The starting design is a nanobody modelled against a bacterial cyclic nucleotide-binding domain-containing protein, possibly just one domain of it. Its CDR1 lies along a strand of the target, while CDR2 and CDR3 gather around a helix and the short tail that follows it.

Target: MIDKNILKDLAYFKDLTDEQIGKIAEIANERSVSKGEYITKQGETATALYIVISGRVAVEIDLPRGRKIAIDFVEKGGFFGWSALVSPHVLTASCLSPDNTDLAELPQGPLRALLAADDTLRAAIMEMLAHLIANRLSDTRLQLSYLLGWD

Starting nanobody: QVQLVESGGGSVQAGGSLRLSCAASGSTSSIWAVGWFRQAPGKEREGVAALSLVIDKAYYADSVKGRFTVSLDNAKNTVYLQMNSLKPEDTALYYCAAVSRGPRRPLPPEEYDYWGQGTQVTVSA

Folding the sequences together gives this model.
Amino acid sequence: MIDKNILKDLAYFKDLTDEQIGKIAEIANERSVSKGEYITKQGETATALYIVISGRVAVEIDLPRGRKIAIDFVEKGGFFGWSALVSPHVLTASCLSPDNTDLAELPQGPLRALLAADDTLRAAIMEMLAHLIANRLSDTRLQLSYLLGWD
Amino acid sequence: QVQLVESGGGSVQAGGSLRLSCAASGSTSSIWAVGWFRQAPGKEREGVAALSLVIDKAYYADSVKGRFTVSLDNAKNTVYLQMNSLKPEDTALYYCAAVSRGPRRPLPPEEYDYWGQGTQVTVSA
């Protein structure tokens, strides 16, 4: 359980009722992560949806020869770990805290139960995830086009 | 935050070789490309070589092609510039630079966000 006032000002929650925000706050855990620590790792089971309360998170993928590259940064108010809600629930990227970061952690089981019980909340959360995924896809395609132009 | 530290500069006679090092620290997974730049007295800073860390592709200015080679030591987070067959016109202050999120073009200085302090290379006739 966390203070629902932390969640009220999130842009993605602006259309939720106080009761719905309260239900999210009830299942949420506070999590503080030190600089350099991983929150999630590519290939592992997605156990939670995360919200950045302060700090930021780097989204990394593995490249050949042991290299890692950040493909995105998740800022305050942003979400990551949405594989918890998207089959097959396997993380497609790792998430690293480049700075000290505070998160709200929404465990997969309670979160999915909450969304199953409230269709309006489920629709709002899934619309939010569609926007987040679309934006990451757009950003990644733009970055790839720049690298392909190196001739 | 990324910090870059160059080393390996010095004085050498024409035809000689030097290897510059660019050690990166901080959020190094955020670096998509590293570039080497140089500035001779009274001239504008110009791109020499660049390496994409994402697609593992190097690019060179025409004036150094075949003489200079860029490479990466991933374990040390260090990019090298091997400079062979050095000429007096290679005399300059050499900088390494890095960019997060794919640069549009490999050699223009304005494409790069993080800069080292530079290391001097002097090539005598």

Numbering runs sequentially along each chain, with no antibody scheme. All structures and outcomes here are computed: each verdict rests on a predicted interface, with no experiment behind it.

In CDR1, Ser29 and Trp32 both hydrogen bond to the backbone of target Ala70, and Trp32 bridges strand and helix by resting against the target's Ile69, Ile71, Gln143 and Leu147. Side chains from all three CDRs surround target Trp150 in the tail. Each mutant is compared with the template, meaning the best design up to that point, and every substitution is in the nanobody.

The first mutant combines Ser29Leu, Ala33Val, Ser52Asn and Arg104Lys, and is less likely to bind, by the model. In the template, Ser29 hydrogen bonds to target Glu60, Ala33 and Ser52 touch target Trp150, and Arg104 lies against target Tyr146. The mutant has no reliable pose, so its contacts are unknown and the blame cannot be divided.

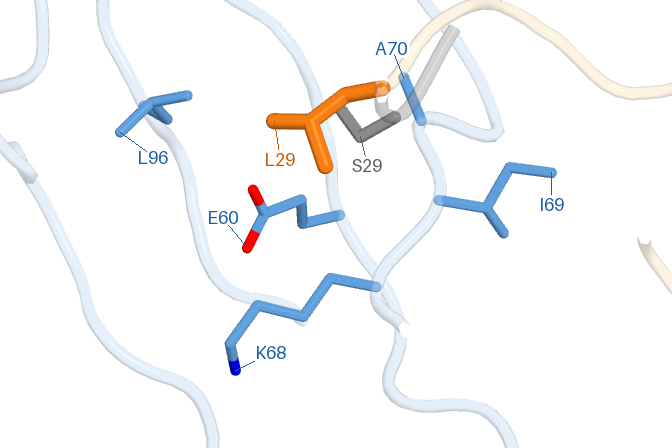
Ser29Leu near target Glu60, Lys68, Ile69 and Ala70, with the old side chain gray, the new one orange and target residues blue. In every panel, a dashed line is a polar contact in that particular model; only those that persist from model to model count as bonds in the text.

Gly102Glu is predicted to be severely damaging. This CDR3 glycine sits against the target helix, where its backbone hydrogen bonds to Gln143. The model cannot place the mutant with confidence, but a plausible reading is that a long, charged side chain has neither enough room nor a good partner beside the nonpolar target Leu147.

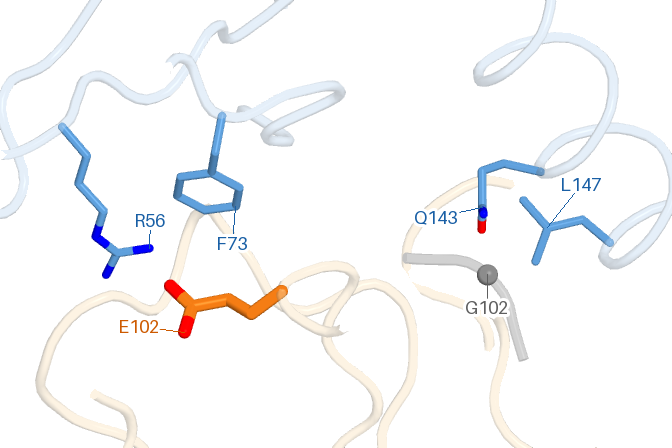
Gly102Glu laid onto the template's pose, with target Arg56, Phe73, Gln143 and Leu147.

Arg104Lys with Asp113His, both in CDR3, is computed to be highly unfavorable. Lysine keeps the charge but lacks the flat guanidinium group that arginine can offer target Tyr146. Asp113 has no consistent contact with the target, so histidine there might act through the shape of the loop. No dependable pose emerges, and either substitution could be responsible.

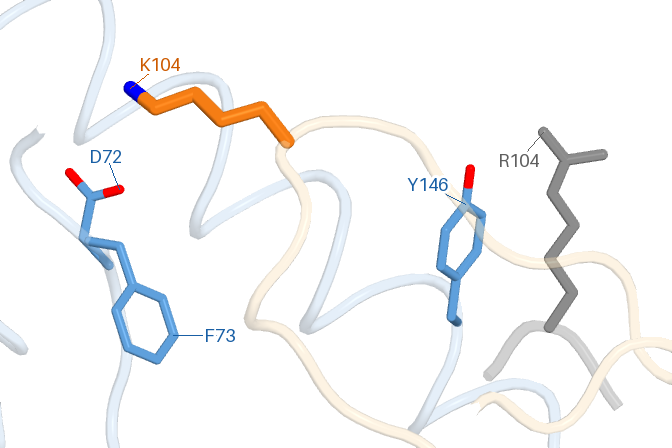
Arg104Lys superimposed on the template's pose, near target Asp72, Phe73 and Tyr146.

On its own, Ser29Leu is predicted to be deleterious. The serine pairs backbone to backbone with target Ala70 and hydrogen bonds to target Glu60. Leucine has no hydroxyl to offer that carboxylate, which probably matters, although the mutant's placement is too uncertain to confirm it. This substitution could account for the first mutant's result without help from the others.

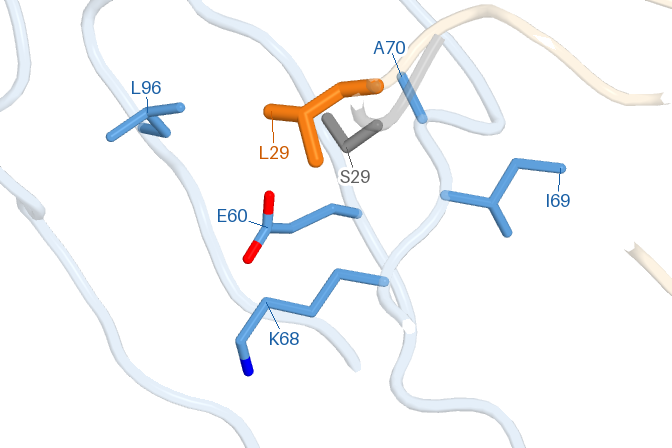
Ser29Leu beside target Glu60, Lys68, Ile69, Ala70 and Leu96.

Asp56Pro leaves the nanobody far less likely to bind, by the model, which finds no convincing pose for it. In the template, this CDR2 aspartate forms salt bridges with target Arg65 and Arg67. Proline removes the charge, but it also removes a backbone NH and restricts the loop, so a distorted CDR2 may matter as much as the missing salt bridges, or more.

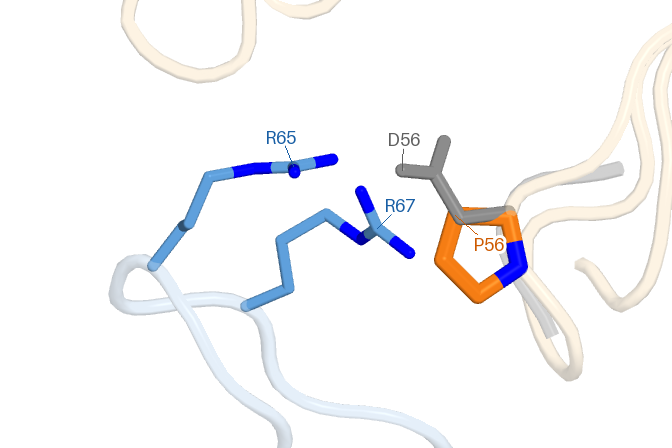
Asp56Pro placed on the template's pose, with target Arg65 and Arg67.

Gly102Ala is predicted to be beneficial. The backbone hydrogen bond to target Gln143 survives, and the alanine now nestles against the helix residues Gln143, Tyr146 and Leu147, while the nanobody's Arg101 stops packing against Gln143. Taken with the glutamate result, this suggests a small hollow that a methyl group fills well. This mutant becomes the template.

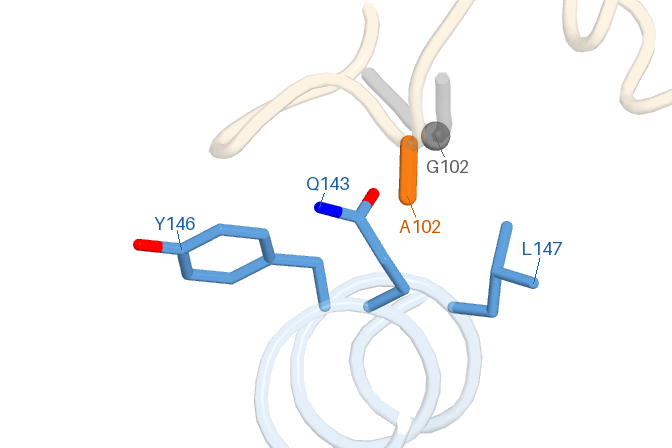
Gly102Ala against target Gln143, Tyr146 and Leu147.

The pairing of Ala33Tyr and Tyr59Ile is computed to be strongly unfavorable. Both positions, in CDR1 and CDR2 respectively, touch target Trp150 in the template. A ring at 33 may crowd the tryptophan, while isoleucine at 59 takes an aromatic neighbor away from it. Without a trustworthy pose, these possibilities cannot be separated.

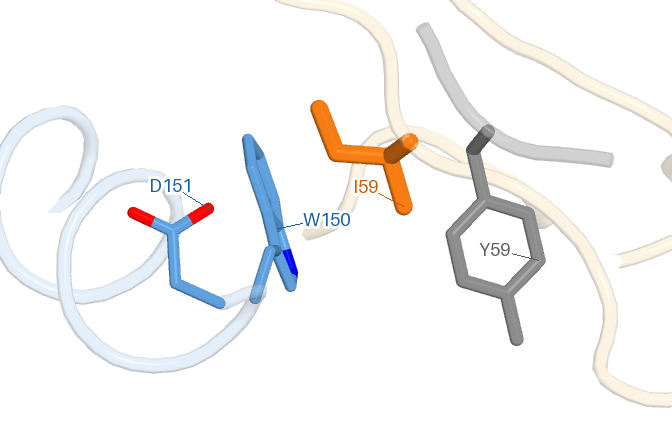
Tyr59Ile with target Trp150 and Asp151.

Ser29Val plus Ser52Tyr is predicted to be very damaging, and the model settles on no clear pose. Valine, like leucine, cannot supply the side-chain hydrogen bond to target Glu60. Tyrosine puts a large ring where a small CDR2 serine touches target Trp150. Either change, or both, could be at fault.

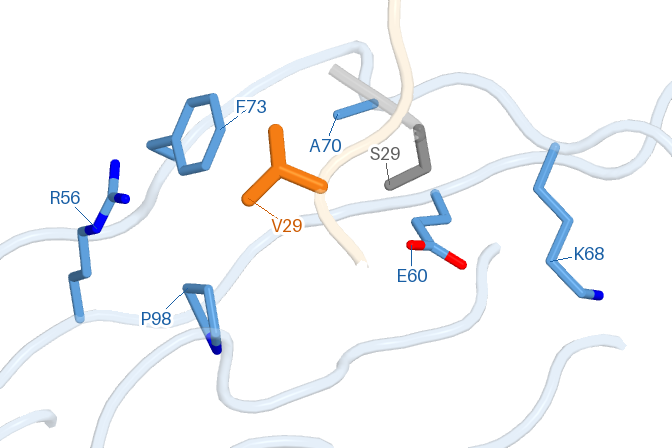
Ser29Val with target Glu60, Lys68, Ala70 and Phe73 among the surrounding residues.

A mutant carrying Thr28Val, Ser30Tyr, Ala33Val and Ala58Trp is more likely to bind, by the model. Where Ser30 touches only target Phe73, Tyr30 covers Ala70 as well, plausibly a better match for this nonpolar strand surface. Val33 keeps the contact with target Trp150. Val28 only grazes target Arg67, and Trp58, like the alanine it replaces, hardly reaches Trp150.

Elsewhere, Ser29 gains contact with target Lys68, Ile55 reaches target Leu148, and Lys57 hydrogen bonds to the Leu148 backbone. Asp56 loses its salt bridge to target Arg67, so that pairing seems dispensable. No single substitution can be credited, and all four enter the template.

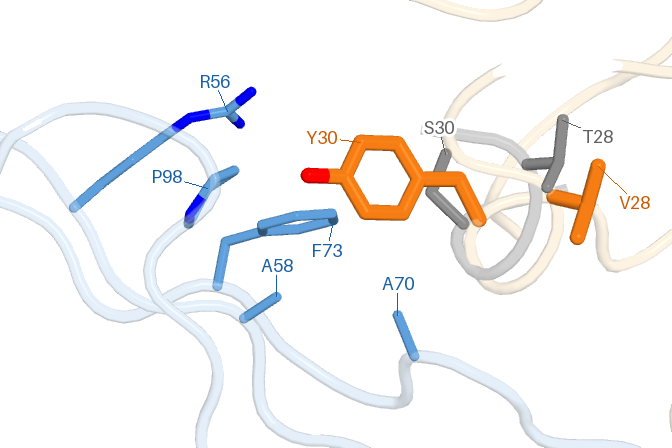
Ser30Tyr and Thr28Val, with target Arg56, Ala58, Ala70, Phe73 and Pro98.

Pro106Asn is predicted to be strongly deleterious. Asparagine still touches target Trp150, as the CDR3 proline does; meanwhile Ile55 loses target Leu148 and Tyr30 picks up target Ala58. These modest shifts do not explain so large a drop. Proline may both stiffen the loop and give the indole a better nonpolar surface than an amide can.

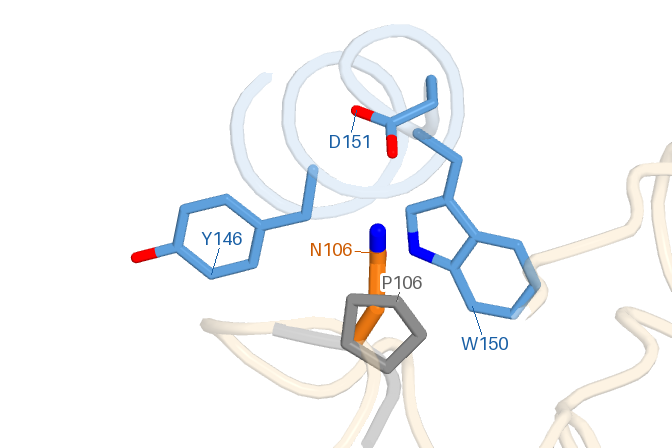
Pro106Asn near target Tyr146, Trp150 and Asp151.

Together, Ser29Ile and Tyr59Val are computed to be unfavorable. Ile29 keeps the backbone pairing with target Ala70 and lies against Glu60, Lys68 and Ile69, but the hydrogen bond to Glu60 is gone. Val59 touches target Trp150 and Asp151, just as the tyrosine does. Among other shifts, Ala50 loses target Trp150 and Ala102 loses target Tyr146. The result fits the idea that nonpolar bulk at 29 cannot replace the hydroxyl, though Val59 may share the cost.

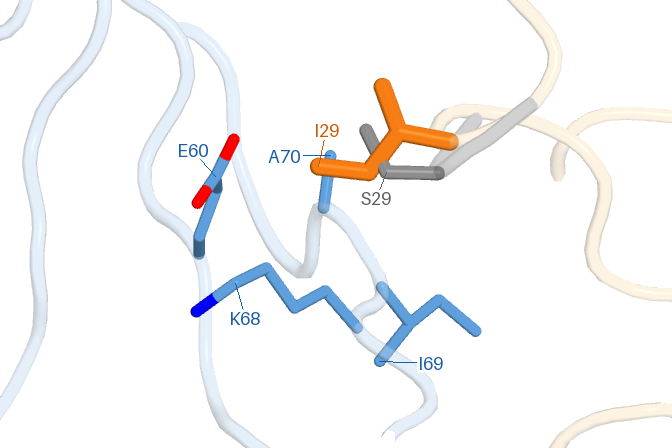
Ser29Ile against target Glu60, Lys68, Ile69 and Ala70.

With Ser52Gly, Val54Leu, Lys57Gly and Tyr59Val, all in CDR2, the nanobody is much less likely to bind, by the model. In the template, Ser52, Lys57 and Tyr59 all touch target Trp150, and Val54 sits against target Ile69 and Leu147. The mutant cannot be placed reliably. It probably strips away much of the wall around the tryptophan, and the new glycines may loosen the loop.

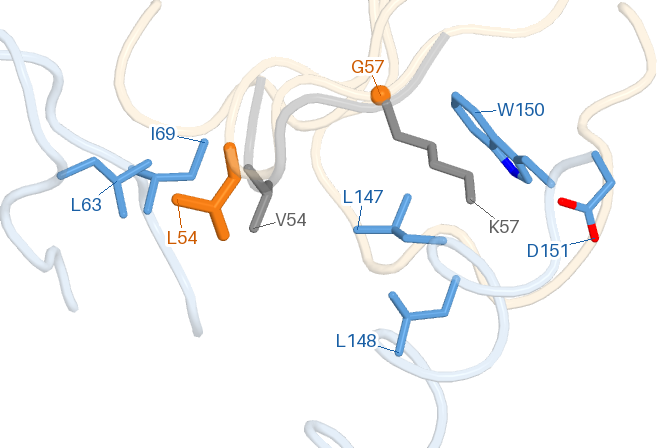
Val54Leu and Lys57Gly overlaid on the template's pose, with target Ile69, Leu147, Leu148 and Trp150.

The set Trp32Tyr, Lys57Met, Ala102Phe and Arg104Ile is predicted to be highly damaging, and yields no credible pose. Tyrosine is smaller than the tryptophan that spans the target's strand and helix, and phenylalanine may overfill the hollow at 102. Methionine and isoleucine lack the polar tips of Lys57 and Arg104, which in the template hydrogen bond to the target's Leu148 backbone and Tyr146, respectively. Which change matters most is unresolved.

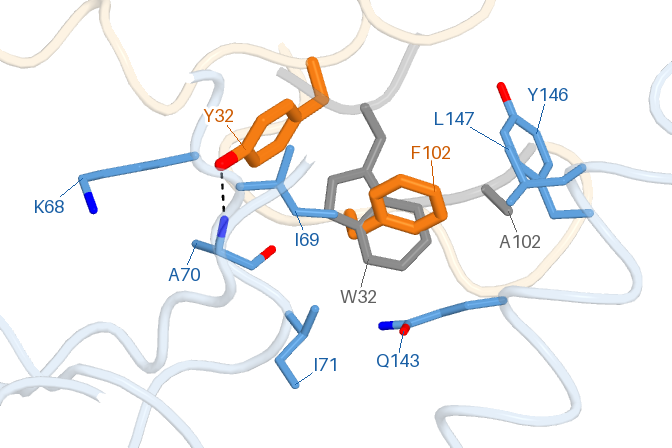
Trp32Tyr and Ala102Phe, with target Ile69, Ala70, Ile71, Gln143, Tyr146 and Leu147.

Ser29Gly with Ala50Val is predicted to be deleterious. Gly29 only brushes the target strand, losing both the hydrogen bond to Glu60 and the backbone pairing with Ala70. Val50 keeps the alanine's contact with target Trp150. Asp56 regains its salt bridge to target Arg67, while framework Asn74 loses a hydrogen bond to it. The loosened strand contact looks the likelier cause, but the valine is not tested alone.

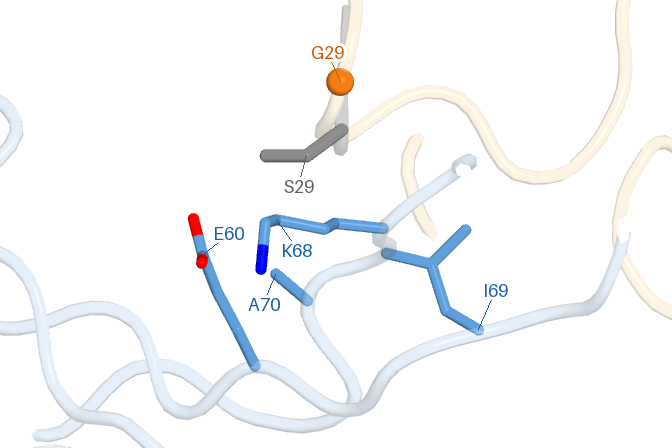
Ser29Gly beside target Glu60, Lys68, Ile69 and Ala70.

By itself, Ala50Gln is computed to be unfavorable. Glutamine still touches target Trp150, but Tyr59 no longer does. Ile55 also loses target Leu148, and Arg104 loses its hydrogen bond to target Tyr146. A larger side chain at the base of CDR2 may nudge the tryptophan and disturb the packing around it.

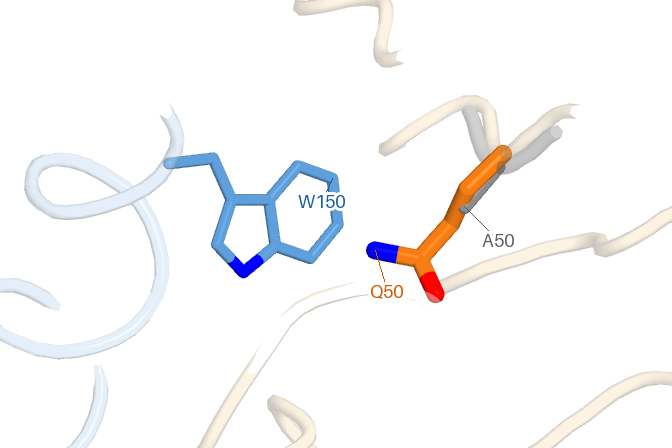
Ala50Gln next to target Trp150.

Combining Tyr30Leu, Leu53Phe, Ile55Leu and Ala102Leu makes binding far less likely, by the model. Leu30 keeps target Phe73 but gives up Ala70, and Phe53 rests on target Arg67 as the leucine does. Leu55 keeps target Leu147 and trades Leu148 for Trp150. Leu102 retains the hydrogen bond to target Gln143 yet no longer touches Leu147, and Trp32 and Val54 lose that residue too. The larger side chain at 102 may be pushing the helix away, although the other substitutions could contribute.

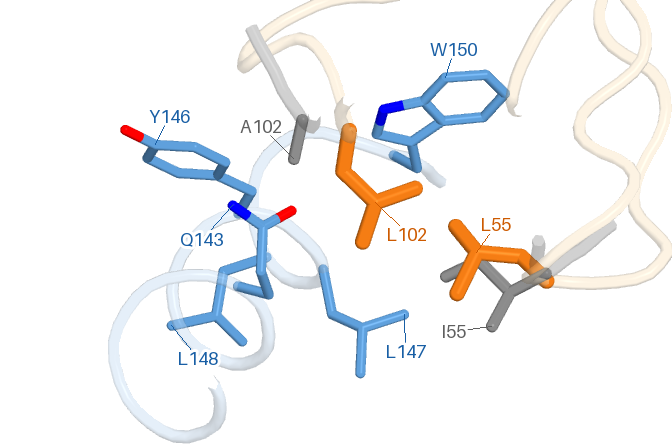
Ala102Leu and Ile55Leu, with target Gln143, Tyr146, Leu147, Leu148 and Trp150.

Arg104Met with Pro108Ala is predicted to be advantageous. Methionine stays against target Tyr146 without the arginine's hydrogen bond, suggesting that a flexible nonpolar chain is enough for this ring. Position 108 has no lasting target contact before or after, so any effect there is probably indirect. The Pro103 backbone gains a hydrogen bond to target Trp150, and Lys57 swaps its hydrogen bond to target Leu148 for packing against it. Both substitutions are kept, and the credit belongs to the pair.

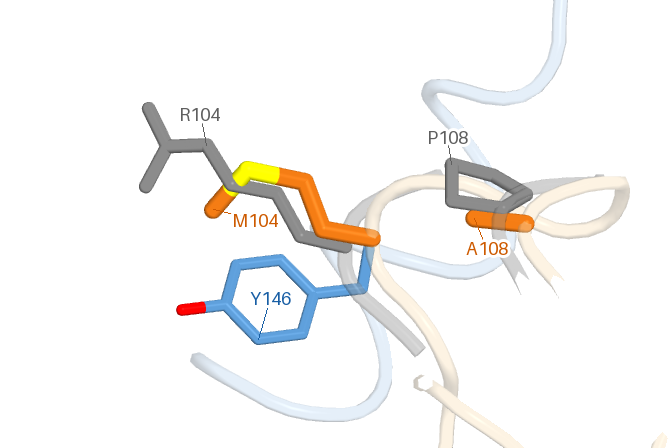
Arg104Met and Pro108Ala, with target Tyr146.

That mutant is the best design overall, carrying Thr28Val, Ser30Tyr, Ala33Val, Ala58Trp, Gly102Ala, Arg104Met and Pro108Ala. By the model, it is far more likely to bind than the starting nanobody, though its predicted interface is only moderately confident.

Final nanobody: QVQLVESGGGSVQAGGSLRLSCAASGSVSYIWVVGWFRQAPGKEREGVAALSLVIDKWYYADSVKGRFTVSLDNAKNTVYLQMNSLKPEDTALYYCAAVSRAPMRPLAPEEYDYWGQGTQVTVSA

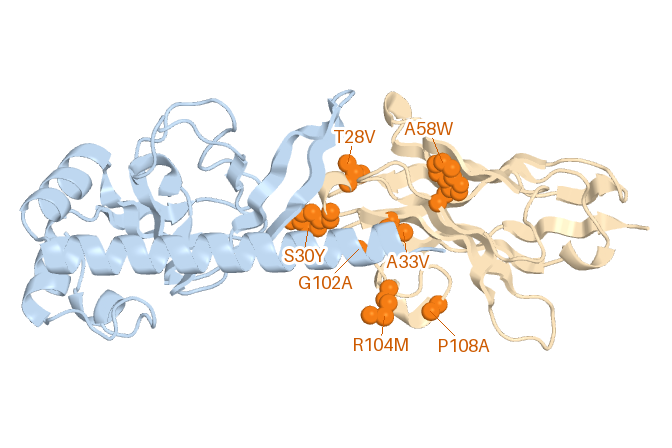
The whole final complex, with the target pale blue, the nanobody pale orange and side chains that differ from the start shown as orange spheres.

For this target, the predictions favor a binder that holds the strand, the helix and Trp150 together. Along the strand, they favor serine at 29 to engage target Glu60 and Ala70, and the best design adds tyrosine at 30 over target Ala70 and Phe73. It also keeps Trp32 to bridge to the helix, with Val54 and Ile55 covering target Ile69 and Leu147. At the helix, they favor alanine at 102, with its backbone bonded to target Gln143, and allow methionine at 104 against target Tyr146. Around target Trp150, the favored arrangement has compact side chains at 33, 50 and 52, walled in by Lys57, Tyr59, Pro103 and Pro106.

The clearest things to avoid, each computed to be unfavorable alone, are leucine at 29, glutamine at 50, proline at 56, glutamate at 102 and asparagine at 106. Combined mutants also caution, less directly, against any other loss of the hydroxyl at 29, large rings at 33 or 52, a smaller side chain at 59, and bulk beyond a methyl group at 102.